Interviewer: The target is a bacterial protein with a TetR-type helix-turn-helix domain, and the binder is a 72-residue minibinder.

Target sequence: MGRSDARRNRERLLEAATAAFTEHGAAASLESIARDAGVGIGTLYRHFPNREALVEAIYRAELAEVAEAAGQLLGRHPPTTALRRWMDRYASFVAAKRGMAESLQAIFDSGAMEPSQTRDSIVGAVELLLRAGADDGSLRADVRADDVVSSLIGIFLVSGSPEQTGRMLDLLVAGVSAT

Starting binder: DDDDEAARRAFIAEFMFFMFEASEMSDENFEGIYERMMAEARERFGNNEELLRPLRRIYRRFRRRRRRRRRR

Computed backbone of the complex, before any changes:
């Protein structure tokens, strides 16, 4: 009971905070975030002692959602389709972090988030998709998930438009497909 | 002006994000992403040391962390 209520409060706080940081950046107010989430400011501070803790929690929650999306997509789609839709989800995650850029800077500078843990989550999601496709013969069995993730980062870095990104993702999926 | 400053801040944030994402990649990929983004910064904002110096500082911080992890 209480743990279920605390989990719902935490989720509401993270949703409200994501919206506030996206719209207002560094000017986002913790008091208005608590109000929008329907919880007291004391409850917010119990979950998140400071602004940096809240921003870190948002980033981790969104990363976890991207990682979890792989299994969810496989429950609804063939592996090749799941992989392609997952790439769109990951592209959206990357784009959204630009809107939180100033809020994330202190966390990256402090080392509070370890890049290895972040990358491991994403590589694990791609491994799940590639394994499912290899098992049913739709994706190549000789592709390293690490290379797919590195290729995605390269695409997001160099692409000049959403349309070009889509074409490059299509090429990548074709390259890992088993013909 | 204010639009130019906002563009530079957005670039710094994107730079930091890609350096963070590249931190576990190979040395060649990490360095390649750095050089690519520095070239883009010069193309869009010129040889503006008020932008380039912070970018170099960010890069050196991530590189030091990479070196410490590899030695351990």
């Amino acid at each position: 009971m209480g743990r279920s209520d605390a989990r719902r409060n935490r989720e509401r706080l993270l949703e409200a905070a994501t919206a506030a940081f996206t719209e207002h950046g560094a000017a986002a107010s913790l008091e208005s975030i608590a109000r929008d989430a329907g919880v007291g400011i004391g409850t917010l501070y119990r979950h998140f002692p400071n602004r940096e803790a809240l921003v870190e929690a948002i980033y981790r929650a969104e990363l976890a959602e991207v990682a979890e999306a792989a299994g969810q997509l496989l429950g609804r789609h063939p592996p090749t389709t799941a992989l392609r839709r997952w790439m769109d989800r990951y592209a959206s995650f990357v784009a959204a972090k630009r809107g939180m850029a100033e809020s994330l800077q202190a966390i990256f500078d402090s080392g509070a988030m370890e890049p290895s843990q972040t990358r491991d989550s994403i590589v694990g999601a791609v491994e799940l998709l590639l394994r499912a496709g290899a098992d049913d013969g739709s994706l190549r069995a000789d592709v390293r998930a690490d290379d797919v993730v590195s290729s995605l980062i390269g695409i997001f870095l160099v692409s000049g438009s959403p349309e070009q990104t889509g074409r490059m993702l299509d090429l990548l999926v074709a390259g890992v497909s088993a013909t | 002006d204010d639009d130019d400053e906002a563009a530079r801040r957005a670039f710094i944030a994107e730079f930091m994000f890609f350096m963070f994402e590249a931190s576990e990649m190979s040395d060649e990929n990490f360095e390649g992403i750095y050089e690519r983004m520095m070239a883009e910064a010069r193309e869009r904002f010129g040889n503006n040391e008020e932008l380039l110096r912070p970018l170099r500082r960010i890069y050196r911080r991530f590189r030091r962390r990479r070196r410490r992890r590899r030695r351990r």

Where do they meet?

Designer: At a mostly helical site. The binder's first helix lies against target residues including K97, F108, P115 and I153, its second meets L157 and V158, and its third reaches F108 and D109. All structures and binding effects here are computed, not measured.

Interviewer: What does E24Q/M25W do in the loop after the binder's first helix?

Designer: Predicted affinity is lower. Originally, E24 rests against the target's P115, S116 and R119, and M25 against S150. Tryptophan may be too bulky, but the mutant cannot be placed reliably, and either substitution could be responsible.

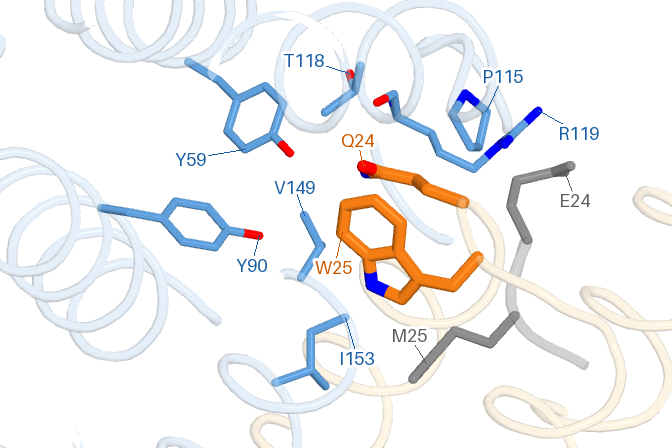
E24Q/M25W near target P115, R119 and I153, with old side chains gray, new ones orange and target residues blue. These views use one predicted model apiece and draw its polar contacts as dashes; the text follows the consensus of the predictions, so the two can differ.

Interviewer: And F20Q/R36Y, in the first and second helices?

Designer: Predicted affinity is about the same, so the starting design stays. Glutamine trades the ring's packing against target Y59, F108, P115 and T118 for hydrogen bonds to Q105 and the A101 backbone, perhaps an even exchange. Y36 only grazes target V158, whereas arginine lies against both L157 and V158.

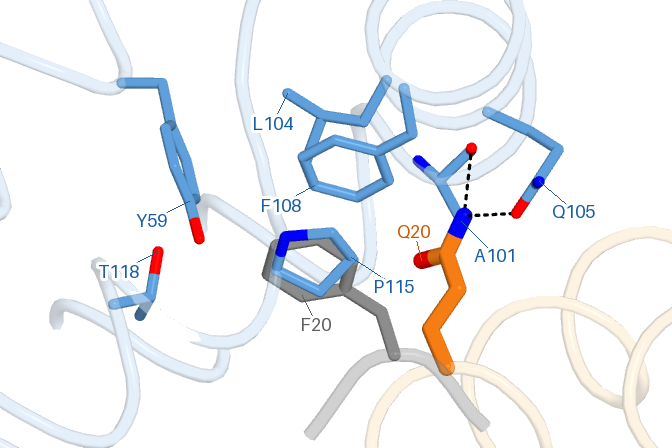
F20Q with target A101, Q105 and F108.

Interviewer: What about F20Y?

Designer: It leaves predicted affinity essentially unchanged and is not kept. Tyrosine retains much of the ring's packing, loses target Y59, and hydrogen-bonds to T118 and the backbone of M113 and E114. These bonds may only repay the cost of taking a hydroxyl out of water.

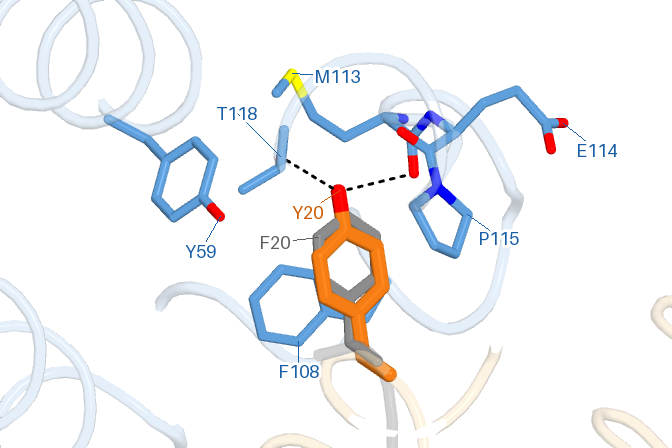
F20Y with target M113, E114 and T118.

Interviewer: How does R61Y fare in the third helix?

Designer: This mutant has lower predicted affinity and no dependable bound structure. Arginine forms a salt bridge with the target's D109, so losing the positive charge is a plausible cause.

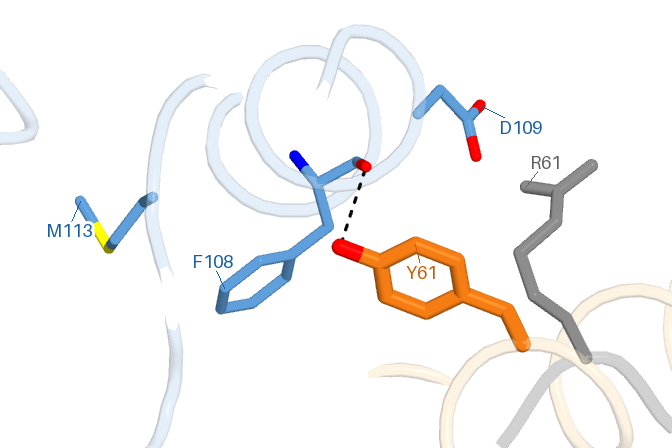
R61Y near target F108 and D109.

Interviewer: And I33Y, in the second helix?

Designer: Predicted affinity is lower here too. Isoleucine sits against the target's L157, where a larger, more polar ring may fit poorly, though the mutant's placement is uncertain.

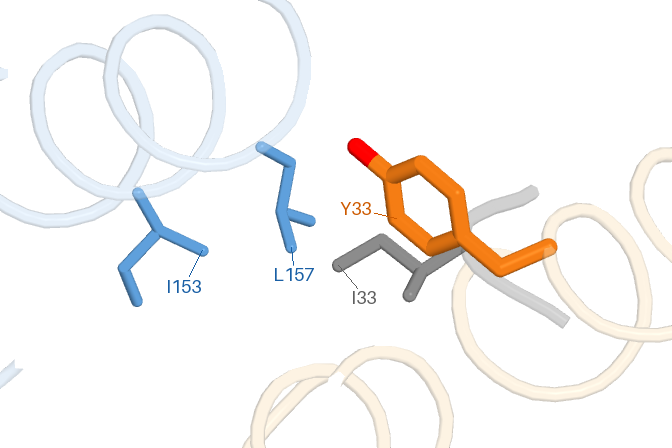
I33Y near target I153 and L157.

Interviewer: Back in the loop, what does E24L do?

Designer: Predicted affinity is higher, and this becomes the working design. Leucine keeps contact with target P115 and R119, leaves S116, and reaches T118 and I153. A nonpolar side chain probably suits that partly hydrophobic patch. Nearby contacts shift too, with the binder's F17 and E21 gaining target L157 and its F18 losing I153 and F156.

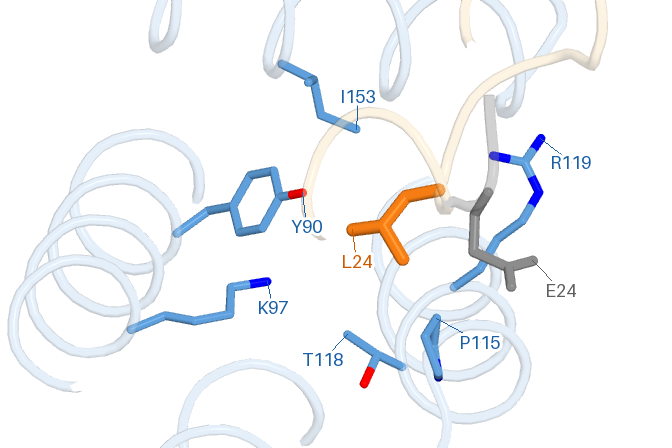
E24L with target P115, T118, R119 and I153, the old binder overlaid on the new pose.

Interviewer: What about F17H/R65L, in the first and third helices?

Designer: The pair gives lower predicted affinity. F17 touches target V94, R98 and L157, while histidine retains only R98. L65 lies against target F108 and P115 but lacks arginine's hydrogen bond to the F108 backbone and salt bridge to E114. Either loss could matter.

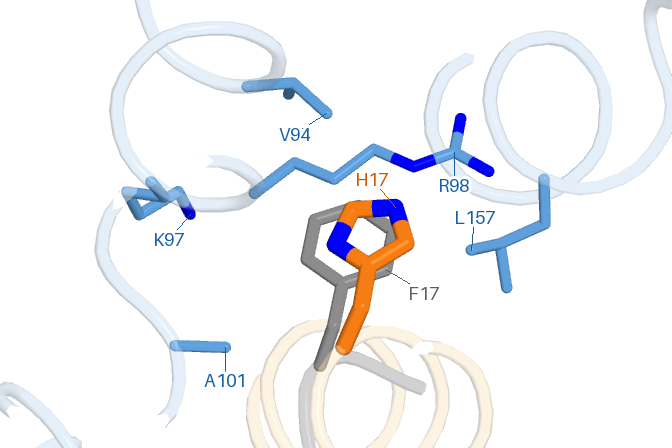
F17H with target V94, R98 and L157.

Interviewer: And L24Y/F62V?

Designer: Predicted affinity is far lower, with no trustworthy placement. Tyrosine may crowd the loop's contact around target P115 and I153, while valine may be too short to reach F108 and P115 from the third helix.

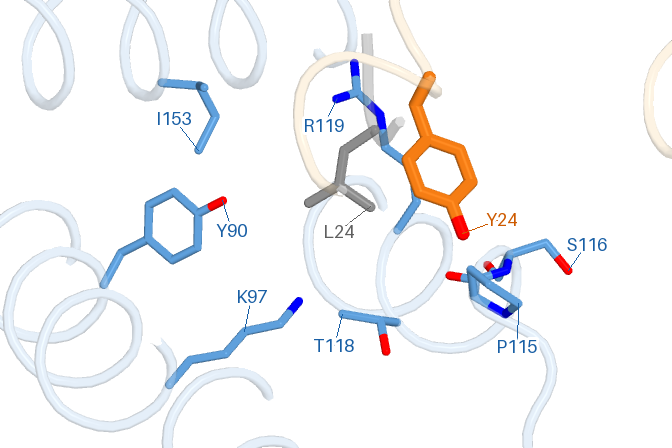
L24Y near target P115, R119 and I153.

Interviewer: What happens with M16H/R61K?

Designer: Predicted affinity hardly moves, so the working design stays. In the first helix, histidine keeps methionine's contact with target Q105 and adds F108. Lysine only brushes target D109, where arginine makes a salt bridge. The effects may cancel.

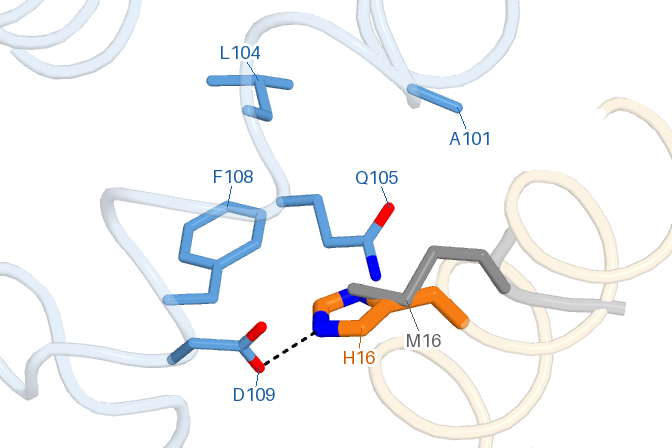
M16H with target Q105 and F108.

Interviewer: And A13W/E14D, both in the first helix?

Designer: That mutant is far lower in predicted affinity, and its bound arrangement is unclear. A13 just grazes target A101, so tryptophan may lack room. Shortening E14 could also weaken its salt bridge to target R98.

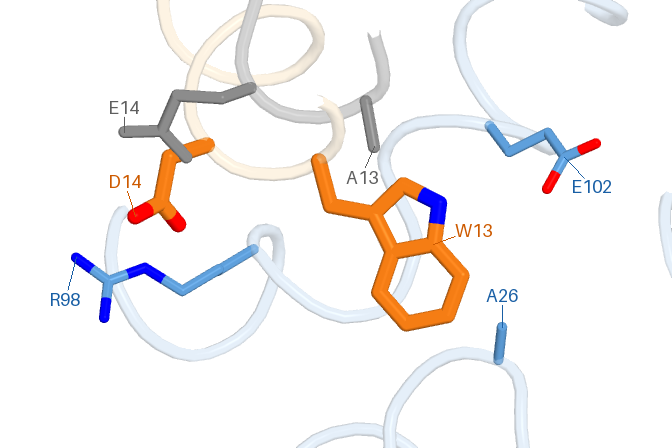
A13W/E14D near target R98 and E102.

Interviewer: What does F17L do alone?

Designer: Predicted affinity is lower. Leucine keeps target R98 but exchanges V94 and L157 for K97, A101 and L104. Together with the histidine mutant, this suggests that a large nonpolar ring fits better here.

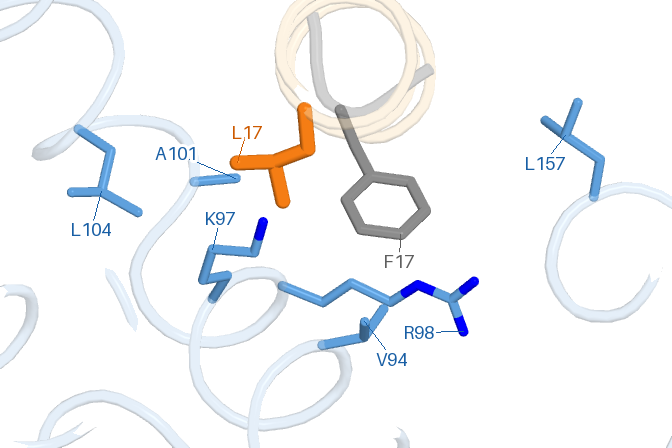
F17L with target V94, R98, A101 and L104.

Interviewer: How about F20Y/R61K?

Designer: Predicted affinity is higher, and both join E24L in the working design. Where F20 touches target Y59, K97 and P115, tyrosine packs along F108, M113, E114, P115 and T118, hydrogen-bonding to Y59, T118 and the M113 and E114 backbone. Lysine preserves the salt bridge to target D109 and adds a bond to its backbone. Each substitution also appears in an earlier neutral mutant, so context seems to matter, and neither earns sole credit.

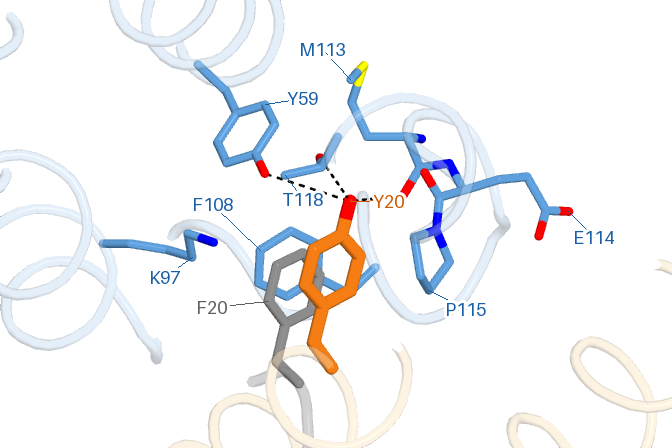
F20Y with target Y59, M113, E114 and T118.

Interviewer: And E21D/F62Y?

Designer: The result is far lower predicted affinity, without a reliable structure. E21 touches target L157 and forms a salt bridge with K97, which the shorter aspartate may miss. F62 rests on target P115, where an added hydroxyl might be awkward.

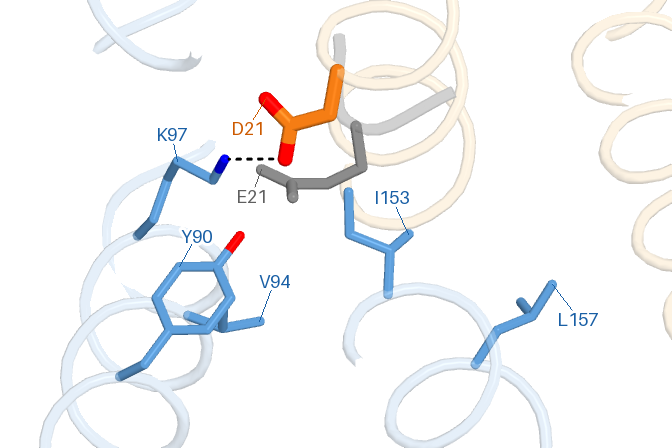
E21D near target K97 and L157.

Interviewer: What comes of S23T/K61L?

Designer: Predicted affinity is again far lower. S23 touches target P115 and K61 pairs with D109, but neither replacement holds a lasting contact. The binder's Y20 also loses its bond to target M113, and L24 loses P115. Removing the charge may contribute, as with R61Y, but so may threonine's branching.

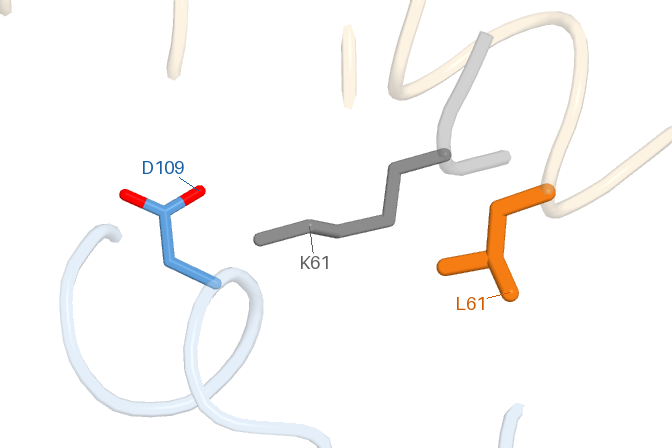
K61L with target D109.

Interviewer: And R36Y by itself?

Designer: It gives lower predicted affinity. Arginine now only skims target L157 and V158, and tyrosine makes no persistent contact. So small a contact change does not explain the drop well.

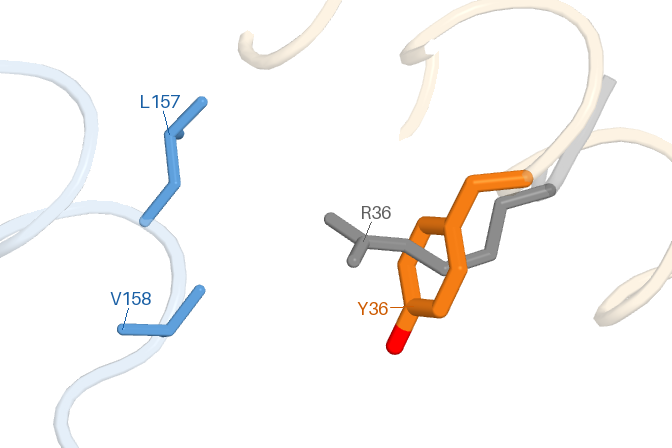
R36Y with target L157 and V158.

Interviewer: What about E21L/R36Y?

Designer: Predicted affinity is far higher, and both are kept. Leucine gives up glutamate's contacts with target K97 and L157, salt bridge included, to settle against I153. Y36 now lies firmly against target L157 and V158. The binder's F18 also regains target I153, and its R9 pairs with E102. Since R36Y alone is unfavorable, E21L makes the difference, perhaps by seating the binder better on this hydrophobic patch. Whether leucine needs the tyrosine is unknown.

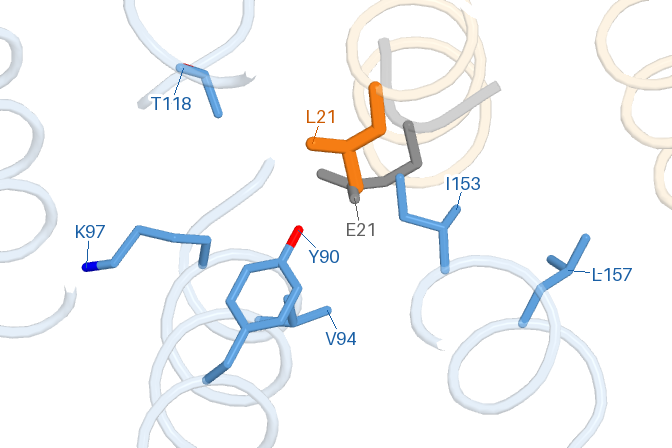
E21L with target K97, I153 and L157.

Interviewer: And E35D, in the second helix?

Designer: Predicted affinity stays level, and the substitution is not kept. Neither acid holds a contact with the target, which probably explains the indifference.

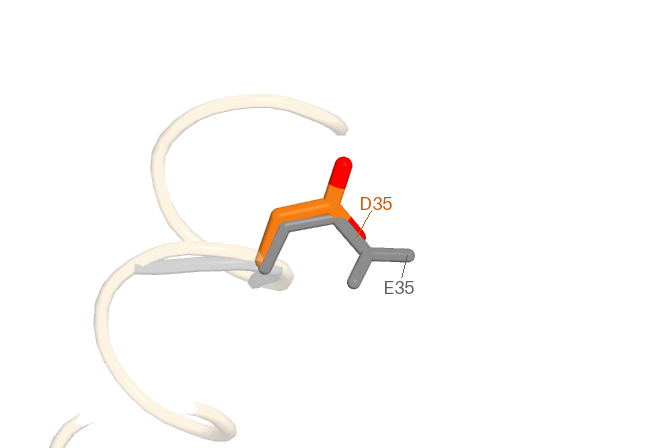
E35D, with no target residue close enough to draw.

Interviewer: Which design comes out best overall?

Designer: The one carrying F20Y/E21L/E24L/R36Y/R61K. Its predicted affinity is far higher than the starting design's, and its interface is modelled with confidence.

Final binder: DDDDEAARRAFIAEFMFFMYLASLMSDENFEGIYEYMMAEARERFGNNEELLRPLRRIYRKFRRRRRRRRRR

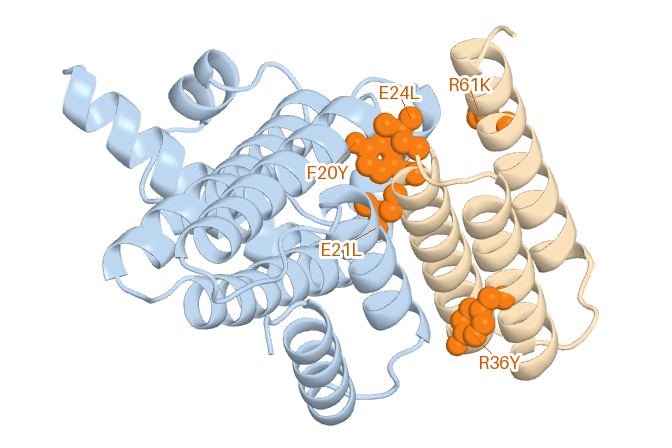
The final complex, with the target pale blue, the binder pale orange and the substituted side chains as orange spheres.

Interviewer: So what does this target want from a binder?

Designer: The predictions favor a hydrophobic center with charged partners around it. On the binder, that means leucine at 21 against target I153, leucine at 24 against P115 and R119, and phenylalanine at 17 against K97, R98 and F108. Tyrosine at 20 combines ring packing with hydrogen bonds to target M113, E114 and T118, and tyrosine at 36 covers L157 and V158, although both are favored only as parts of pairs.

Around that center, they favor a positive side chain at binder position 61 for target D109, and retaining E14 for R98 and R65 for the F108 and D109 backbone. They disfavor tyrosine at 33 or 61 and leucine at 17. Mutants with bulky rings at 13, 24 or 25, shorter acids at 14 or 21, or replacements for S23 or F62 also fare poorly, but those warnings are less certain because each comes from paired substitutions.